User: The target is a putative addiction module toxin from Protochlamydia: MKRYKLKFDCDLKKILSKIPKYDGVLLRKRMTLLEEDPRPNGALKLKGQDNSYRIRCGKYRIIYEIKDNELIVLIIDVDSRKDVYKGL
The starting antibody Fv, numbered sequentially along each chain: VH: EVQLVQSGAEVKKPGESLKISCQAFGYSFTDYDMEWIRQMPGQGLEWIGLIDPDDSLTNYNENFKGQATLSADKSSSTAYLQWSSLKASDTAMYFCARTYNDMEGVNVLDYWGQGTMVTVSS VL: DVVMTQTPLSLPVTPGEPASISCTSGQSLLLSNGLIALHWYLQKPGQSPKLLIYKLSNRFSGVPDRFSGSGSGTDFTLKISRVEAEDVGVYFCSQSKTWPWTFGQGTKLEIK

Folding the sequences together gives this model.
């Protein structure tokens, strides 16, 4: 099984500073799972983009690109819509 | 209260098409994926596919590619399942279900619609 | 596809007695983070399925504590410590590790 390395094309510290600290810890853990499986259950390939995917993590979305030749998962964005619900 | 309300039962002939709806209430429609499952008499549950209602990205069970089409209308918070060229073997109860994506990477179907019975007979 | 196999398929029970349902998966449902992607649903007569237990052992909101789930990578058990009349229906195990989602055949629990 190939292992990928995470890299970031976003300001993760700034993004995480705007959300609850516990959510930030869980988001980082969720992103590290992509190193072992960059196409997990729930990953949807984005249209019109080369090898980019979206996963949901609670109410957050992680947008990333898989560079298979380089074994890199490039995190492009982590966004959060207004959190009107607590997770179940 | 989260609720998924599906369109009513349908009786169809072989070769006809189907379009059933699933309207979401009590939550932000675009924040959750919507999945479709059918229950054939004596056959249990089969997953049909998933749609992200925010951008209409889909993933289908390979067994139903070319037959099932998922769509969503954000303005009415409604997901649709279309089925082309029905066969008698497509007689089943069809469910929509909301996908809860937890923060640890495990997905579950936490709320289901009431089901739409589709009977296909000559 | 991951095959999910349930036993028994029919389970008549006297009210107040315990019940146990087994589910096995054709592949390990263990994720790399140590969680198990195994869930249980209950379909009461005339109703749609409802989430009962998720991630092996967590009860969904409103589910009584007489329901418990346990198991390891491929072998899983749902237990009801004291069956009540409202527990009748068909119980399904399901996996969410790999698409497509797959379900056990169902176990019909009935009152004797």
């Amino acid at each position: 099984m190939k292992r990928y390395k995470l890299k970031f094309d976003c300001d993760l510290k700034k993004i995480l500073s705007k959300i609850p600290k516990y959510d930030g810890v869980l988001l980082r853990k969720r992103m590290t799972l992509l190193e072992e499986d960059p196409r997990p259950n729930g990953a949807l390939k984005l249209k019109g983009q080369d090898n980019s995917y979206r996963i949901r993590c609670g109410k957050y979305r992680i947008i990333y690109e898989i560079k298979d030749n380089e074994l890199i998962v490039l995190i492009i964005d982590v966004d959060s819509r207004k959190d009107v619900y607590k997770g179940l | 209260e989260v609720q998924l309300v599906q369109s009513g039962a349908e009786v169809k002939k072989p070769g006809e098409s189907l379009k059933i709806s699933c309207q979401a209430f009590g939550y932000s429609f675009t924040d959750y994926d919507m999945e479709w499952i059918r229950q054939m008499p004596g056959q249990g549950l089969e997953w049909i596919g998933l749609i992200d209602p925010d951008d209409s990205l889909t993933n289908y069970n390979e067994n139903f590619k070319g037959q099932a089409t998922l769509s969503a209308d954000k303005s009415s918070s409604t997901a649709y399942l279309q089925w082309s060229s029905l066969k008698a073997s497509d007689t089943a109860m069809y469910f929509c279900a909301r996908t809860y994506n937890d923060m640890e990477g495990v997905n579950v179907l936490d709320y289901w619609g009431q089901g739409t019975m589709v009977t296909v007979s000559s | 596809d991951v095959v999910m196999t349930q036993t028994p398929l029919s389970l008549p029970v006297t009210p107040g007695e315990p019940a146990s349902i087994s589910c096995t998966s054709g592949q390990s449902l263990l994720l790399s983070n140590g969680l198990i992607a195994l869930h249980w649903y209950l379909q009461k007569p005339g109703q749609s399925p409802k989430l009962l237990i998720y991630k092996l052992s967590n009860r969904f909101s409103g589910v009584p504590d007489r329901f418990s789930g346990s198991g390891s990578g491929t072998d899983f058990t749902l237990k009801i410590s004291r069956v009540e009349a409202e527990d009748v229906g068909v119980y399904f195990c399901s996996q969410s590790k790999t698409w497509p989602w797959t379900f056990g055949q169902g176990t019909k629990l009935e009152i004797k």
Every structure and binding outcome here is a computed prediction, not a measurement.

The first variant has heavy Gly26Ser, Tyr27Arg and Ser56Asn, at CDR positions with no lasting target contact. Do they cost us any binding?

Expert: Yes, predicted binding drops, so the starting sequence stays the working design. Arg27 only grazes target Lys86, and heavy Asn107 loses its hydrogen bond to target Asn41. An added positive charge may suit this basic surface poorly.

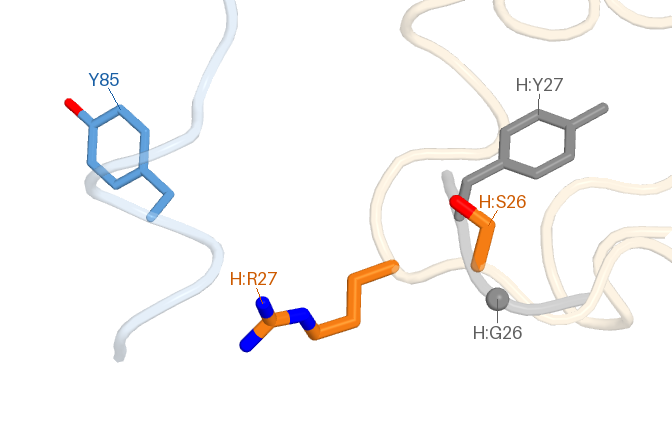
Heavy Tyr27Arg and Gly26Ser near target Tyr85, with old side chains gray, new ones orange and target residues blue. Dashes in these pictures mark polar contacts in a single prediction; the description keeps to bonds found in a majority of the models.

User: Heavy Asp52 in CDR-H2 forms salt bridges with target Arg54 and Arg56, while light framework Tyr54 has no stable contact. Is complex formation favoured by heavy Asp52Pro with light Tyr54Phe?

Expert: It is strongly disfavoured in the prediction, and no reliable binding arrangement emerges. Proline cannot pair with the arginines and restricts the backbone, making it the likelier culprit.

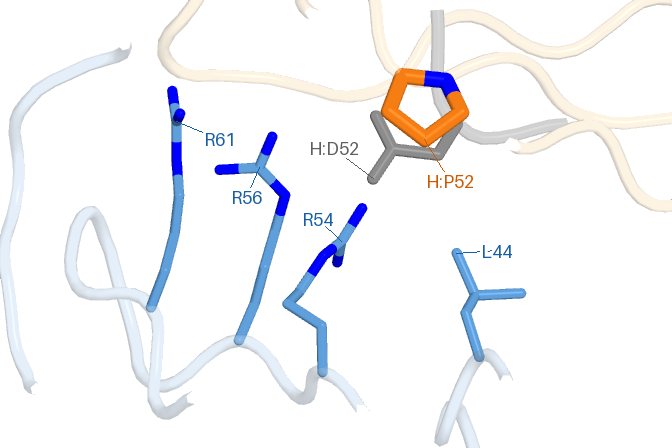
Heavy Asp52Pro with target Leu44, Arg54, Arg56 and Arg61.

User: Would you expect heavy Leu57Gly with light Thr98Asn and Trp99Thr to destabilise the complex? Leu57 rests against target Leu44, Leu46 and Lys47. In CDR-L3, Thr98 skims target Asn41, while Trp99 hydrogen-bonds to it and covers Asn41, Gly42 and Leu44.

Expert: Yes, the complex is likely destabilised. Gly57 only brushes target Leu44, and Asn98 and Thr99 hardly reach Asn41. Heavy Asp31 gains a salt bridge to target Arg81, but stripping so much packing from one target loop probably outweighs it.

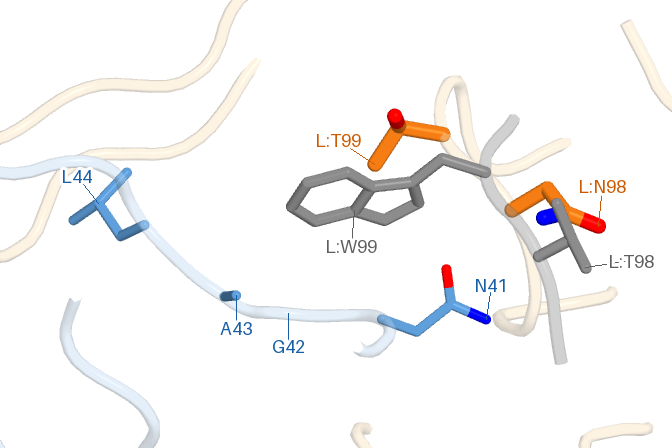
Light Trp99Thr and Thr98Asn beside target Asn41 to Leu44.

User: Any binding penalty from heavy Tyr111Gly with light Lys97His? Tyr111 in CDR-H3 stays off the target, and Lys97 just brushes target Asn41.

Expert: Yes, a predicted penalty. The new residues' own contacts are unchanged and don't explain it. Nearby, heavy Asn107 and light Trp99 loosen their hold on target Asn41, perhaps because glycine gives CDR-H3 less support.

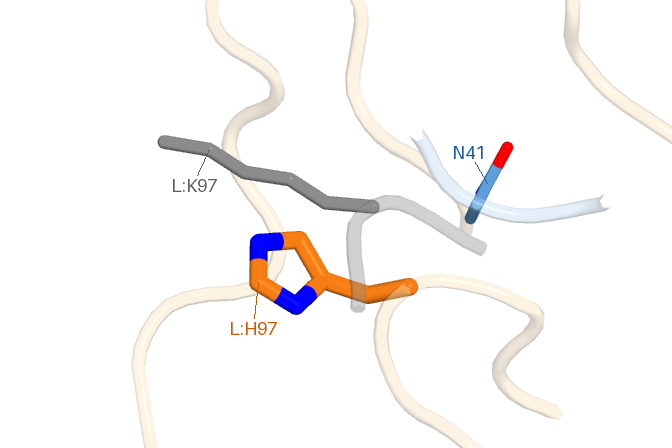
Light Lys97His beside target Asn41.

User: Do heavy Asp102Ser, Gly105Pro and Tyr111Ser, all in CDR-H3, cost binding? Asp102 grazes target Cys57 and Gly58, Gly105 grazes Arg30, and Tyr111 has no steady contact.

Expert: Yes, much predicted binding is lost, and the antibody cannot be placed with confidence. The loop's shape may depend on these residues, especially the flexible glycine.

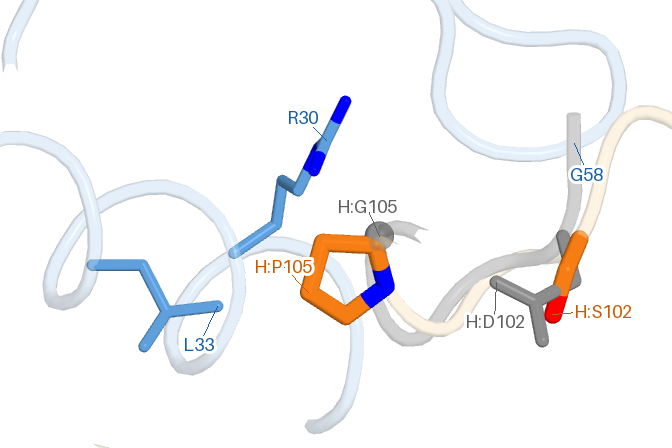
Heavy Asp102Ser and Gly105Pro near target Arg30, Leu33 and Gly58.

User: Is complex formation favoured or disfavoured by heavy Tyr27Trp and Tyr100Leu? Neither tyrosine consistently meets the target.

Expert: Disfavoured, by the prediction. The replacements make no steady contact either, yet target Asn41 loses its bond to heavy Asn107 and its packing with light Trp99. The effect is probably indirect, through loop positioning.

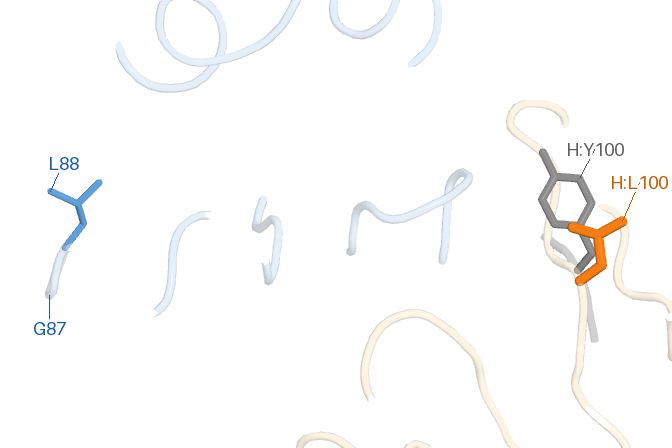
Heavy Tyr100Leu near target Gly87 and Leu88.

User: Would you expect heavy Leu57Gln and Asn101Ser with light Leu35Asn to destabilise the complex? Leu57 lies on target Leu44, Leu46 and Lys47. Asn101 leans on target Arg56 and bonds backbone to backbone with Gly58. Leu35 has no steady contact.

Expert: No, the complex is likely stabilised, and this becomes the working design. Gln57 still meets target Leu46 and hydrogen-bonds to the Lys47 backbone. Ser101 keeps the old contacts, and Asn35 makes none. Heavy Thr58, Asp102 and Gly105 gain hydrogen bonds to target Lys47, Gly58 and Asn41 respectively, though heavy Asn107 loses its own. Glutamine plausibly suits a site offering both nonpolar surface and exposed backbone, but no edit can be credited alone.

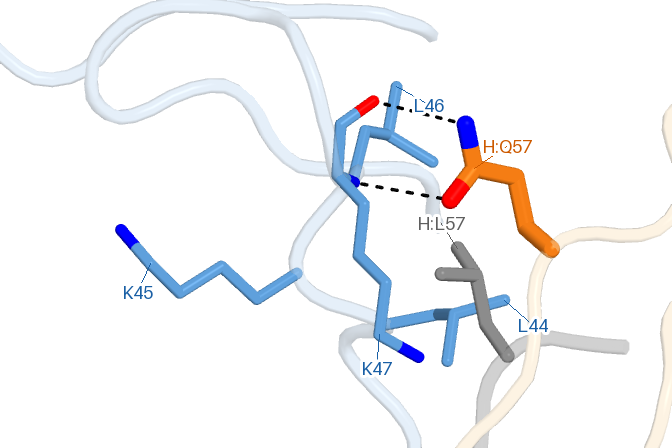
Heavy Leu57Gln against target Leu44 to Lys47.

User: Any penalty from heavy Asp102Gln and Gly105Glu with light Trp101His? Asp102 and Gly105 bond through their backbones to target Gly58 and Asn41, and Trp101 skims Gly42.

Expert: Yes, a large predicted penalty. Glu105 keeps its bond and adds a salt bridge to target Arg30, but Gln102 only grazes Gly58 and His101 loses touch. An attractive charge pair apparently cannot make up for disturbing the loops around it.

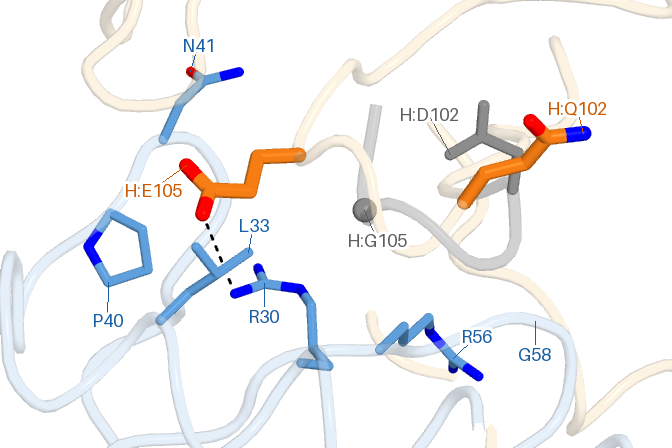
Heavy Gly105Glu and Asp102Gln with target Arg30, Asn41, Arg56 and Gly58.

User: Do heavy Ser28Pro, Asp31Asn and Asp33Glu in CDR-H1 cost binding? Ser28 has no steady contact. Asp31 bonds through its backbone to target Arg56 and sits near the like-charged Asp83. Asp33 pairs with target Arg54 and Arg56.

Expert: Yes, predicted binding falls sharply. Pro28 makes no contact, and Asn31 adds contact with target Arg81. Glu33 keeps Arg56 but loses Arg54, which pairs with heavy Asp55 instead, and heavy Asp52 loses a salt bridge to target Arg61. The longer acid may misalign this charge network.

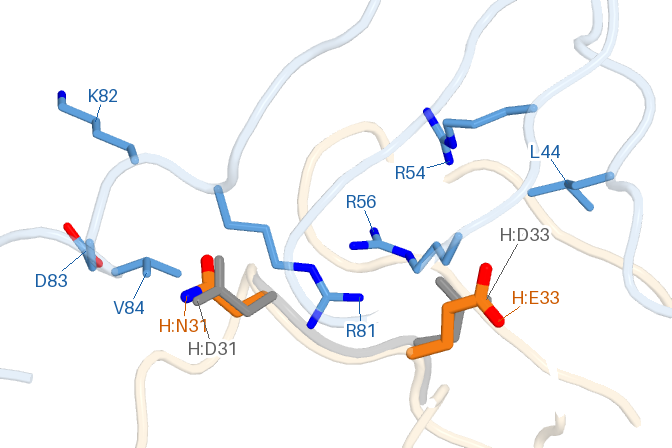
Heavy Asp31Asn and Asp33Glu with target Arg54, Arg56, Arg81 and Asp83.

User: Is complex formation favoured by heavy Ser101Asn with light Trp99Thr? Ser101 meets target Arg56 and bonds to the Gly58 backbone, while Trp99 rests on Gly42.

Expert: It is predicted to be disfavoured. Asn101 keeps Arg56 but loses the Gly58 bond, and Thr99 loses contact. Asparagine makes that bond in the starting design, so serine's possible advantage seems to depend on its surroundings.

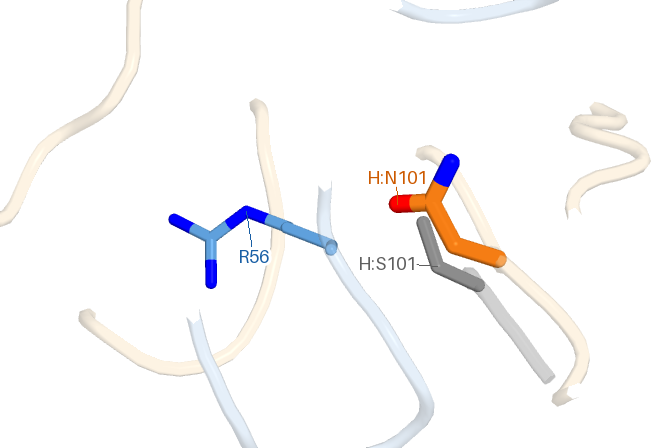
Heavy Ser101Asn beside target Arg56.

User: Would you expect heavy Asp31Ser, Asp52Leu and Asn59His to destabilise the complex? Asp31 bonds to target Arg56, Asp52 now pairs with Arg54, Arg56 and Arg61, and Asn59 brushes Leu44.

Expert: Yes, it is likely destabilised severely, with no dependable docking. Removing acids beside an arginine cluster, and putting leucine at its centre, probably leaves those charges poorly compensated.

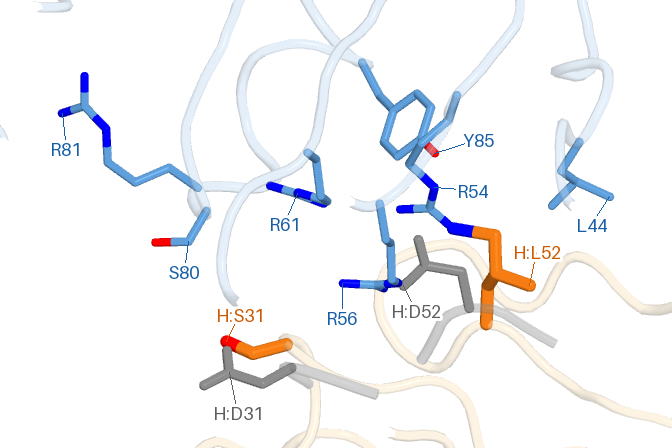
Heavy Asp52Leu and Asp31Ser facing target Arg54, Arg56, Arg61 and Arg81.

User: Any penalty from heavy Leu50Tyr, Gln57Phe and Asp102Tyr? Leu50 contacts target Leu44, Gln57 holds Leu46 and the Lys47 backbone, and Asp102 bonds to Gly58.

Expert: Yes, a steep one is predicted, and the binding geometry is too uncertain to read. The rings may crowd the interface, and phenylalanine cannot supply glutamine's side-chain hydrogen bond.

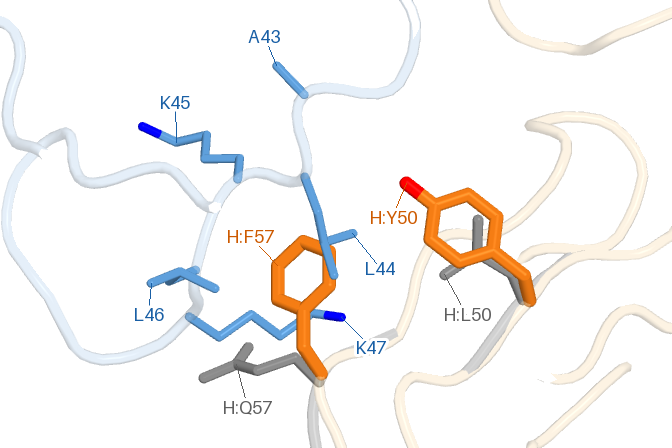
Heavy Gln57Phe and Leu50Tyr, overlaid on the working design's pose, beside target Ala43 to Lys47.

User: Do heavy Gln57Tyr and Thr58Ala cost binding? Both old residues hydrogen-bond to target Lys47, and Gln57 also contacts Leu46.

Expert: Yes, the predicted loss is large. Tyr57 spreads over target Leu44, Leu46 and Lys47, and Ala58 grazes Leu44, but the bonds to Lys47 are gone. Heavy Gly105 and light Leu31 also release target Asn41. Broader packing seems a poor trade for the polar contacts here.

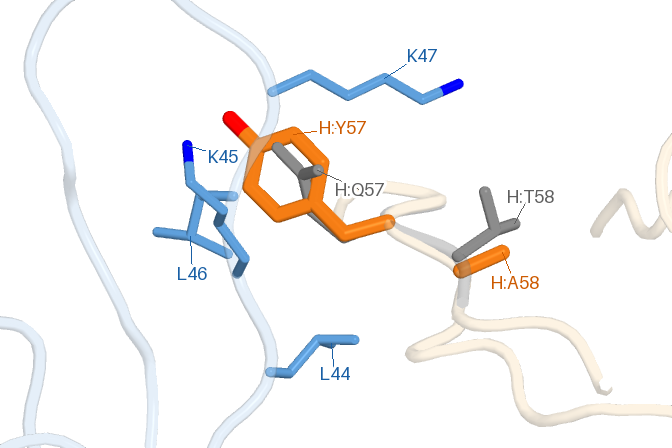
Heavy Gln57Tyr and Thr58Ala along target Leu44 to Lys47.

User: Is complex formation favoured or disfavoured by heavy Asp54Asn with light Trp99Ser? Asp54 forms a salt bridge with target Arg61, and Trp99 lies on Gly42.

Expert: Favoured in the prediction, making this the working design. The antibody shifts on the target: Asn54 hydrogen-bonds to Arg81, and Ser99 only skims Asn41. Heavy Asn107 regains target Asn41 and light Ser32 bonds to Glu36, while heavy Thr58 and Gly105 lose their bonds. Serine may leave room for this shift, but threonine at the same position appears only in variants that fare worse, so small size alone is no explanation.

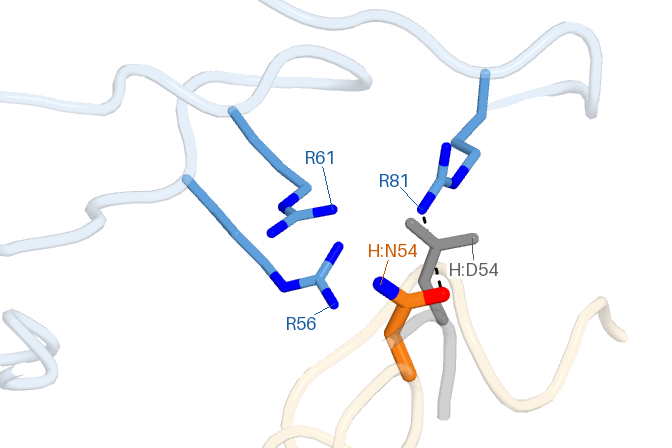
Heavy Asp54Asn among target Arg56, Arg61 and Arg81.

User: Would you expect heavy Asp31Lys and Asp52Glu with light Ser96Asp to destabilise the complex? Asp31 contacts target Arg56 and Arg81 near Asp83, Asp52 pairs with Arg54 and Arg56, and Ser96 brushes Asn41.

Expert: Yes, it is likely destabilised greatly, and no trustworthy arrangement is found. Lysine would bring positive charge toward the arginines, while glutamate keeps the charge at 52 but may overreach.

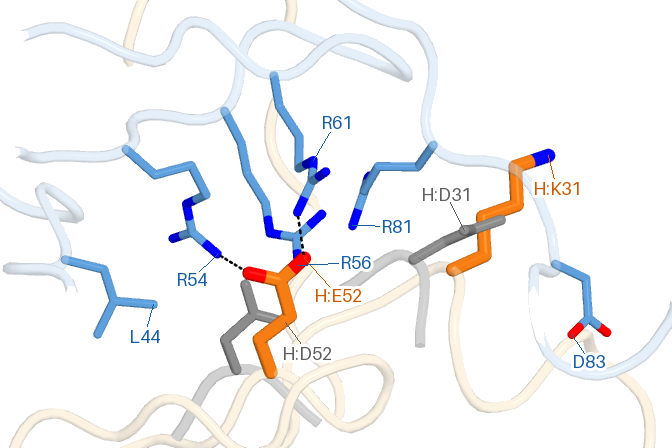
Heavy Asp52Glu and Asp31Lys with target Arg54, Arg56, Arg61, Arg81 and Asp83.

User: Any penalty from heavy Asn54Asp with light Ala37Val? Asn54 hydrogen-bonds to target Arg81, and Ala37 in CDR-L1 has no steady contact.

Expert: None; it's a predicted bonus, and this becomes the working design. The restored Asp54 forms salt bridges with both target Arg61 and Arg81, although heavy Met103 leaves Gly58. An acid between arginines is a plausible reason. Val37 stays off the target but could help indirectly.

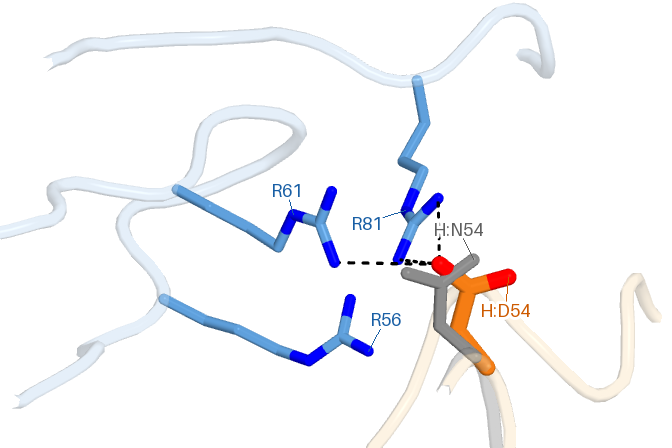
Heavy Asn54Asp with target Arg56, Arg61 and Arg81.

User: Which design is best overall?

Expert: This one, with far better predicted binding than the start and a confidently modelled interface. It carries heavy Leu57Gln and Asn101Ser and light Leu35Asn, Ala37Val and Trp99Ser: VH: EVQLVQSGAEVKKPGESLKISCQAFGYSFTDYDMEWIRQMPGQGLEWIGLIDPDDSQTNYNENFKGQATLSADKSSSTAYLQWSSLKASDTAMYFCARTYSDMEGVNVLDYWGQGTMVTVSS VL: DVVMTQTPLSLPVTPGEPASISCTSGQSLLLSNGNIVLHWYLQKPGQSPKLLIYKLSNRFSGVPDRFSGSGSGTDFTLKISRVEAEDVGVYFCSQSKTSPWTFGQGTKLEIK

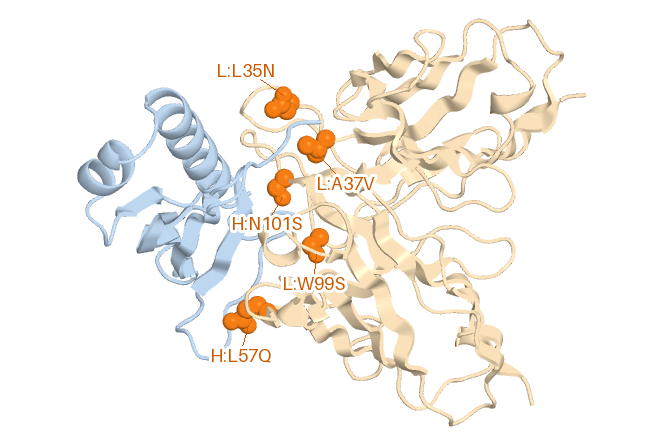
The final complex, with the target pale blue, the binder pale orange and side chains that differ from the start as orange spheres.

User: What does this target want from a binder?

Expert: The predictions favour short acidic side chains facing its arginines: heavy Asp33 and Asp52 for target Arg54 and Arg56, heavy Asp54 for Arg61 and Arg81, and heavy Asp31 for Arg81. They also favour heavy Gln57, which combines packing with a bond to the target Lys47 backbone, and heavy Ser101 and Asp102 lying backbone to backbone with target Gly58.

Nonpolar contacts surround these. Heavy Met103 sits against target Leu26, Leu27 and Tyr60, heavy Leu50 meets Leu44, and heavy Tyr100 covers Tyr85 to Leu88. Target Asn41 takes hydrogen bonds from heavy Asn107 and the CDR-L3 backbone, with no need for tryptophan at light 99.

The predictions argue against replacing heavy Asp31, Asp33, Asp52, Asp102 or Gly105, even swapping aspartate for glutamate, and against glycine or an aromatic ring at heavy 57. Every variant combines edits, so these preferences are inferences from groups of changes.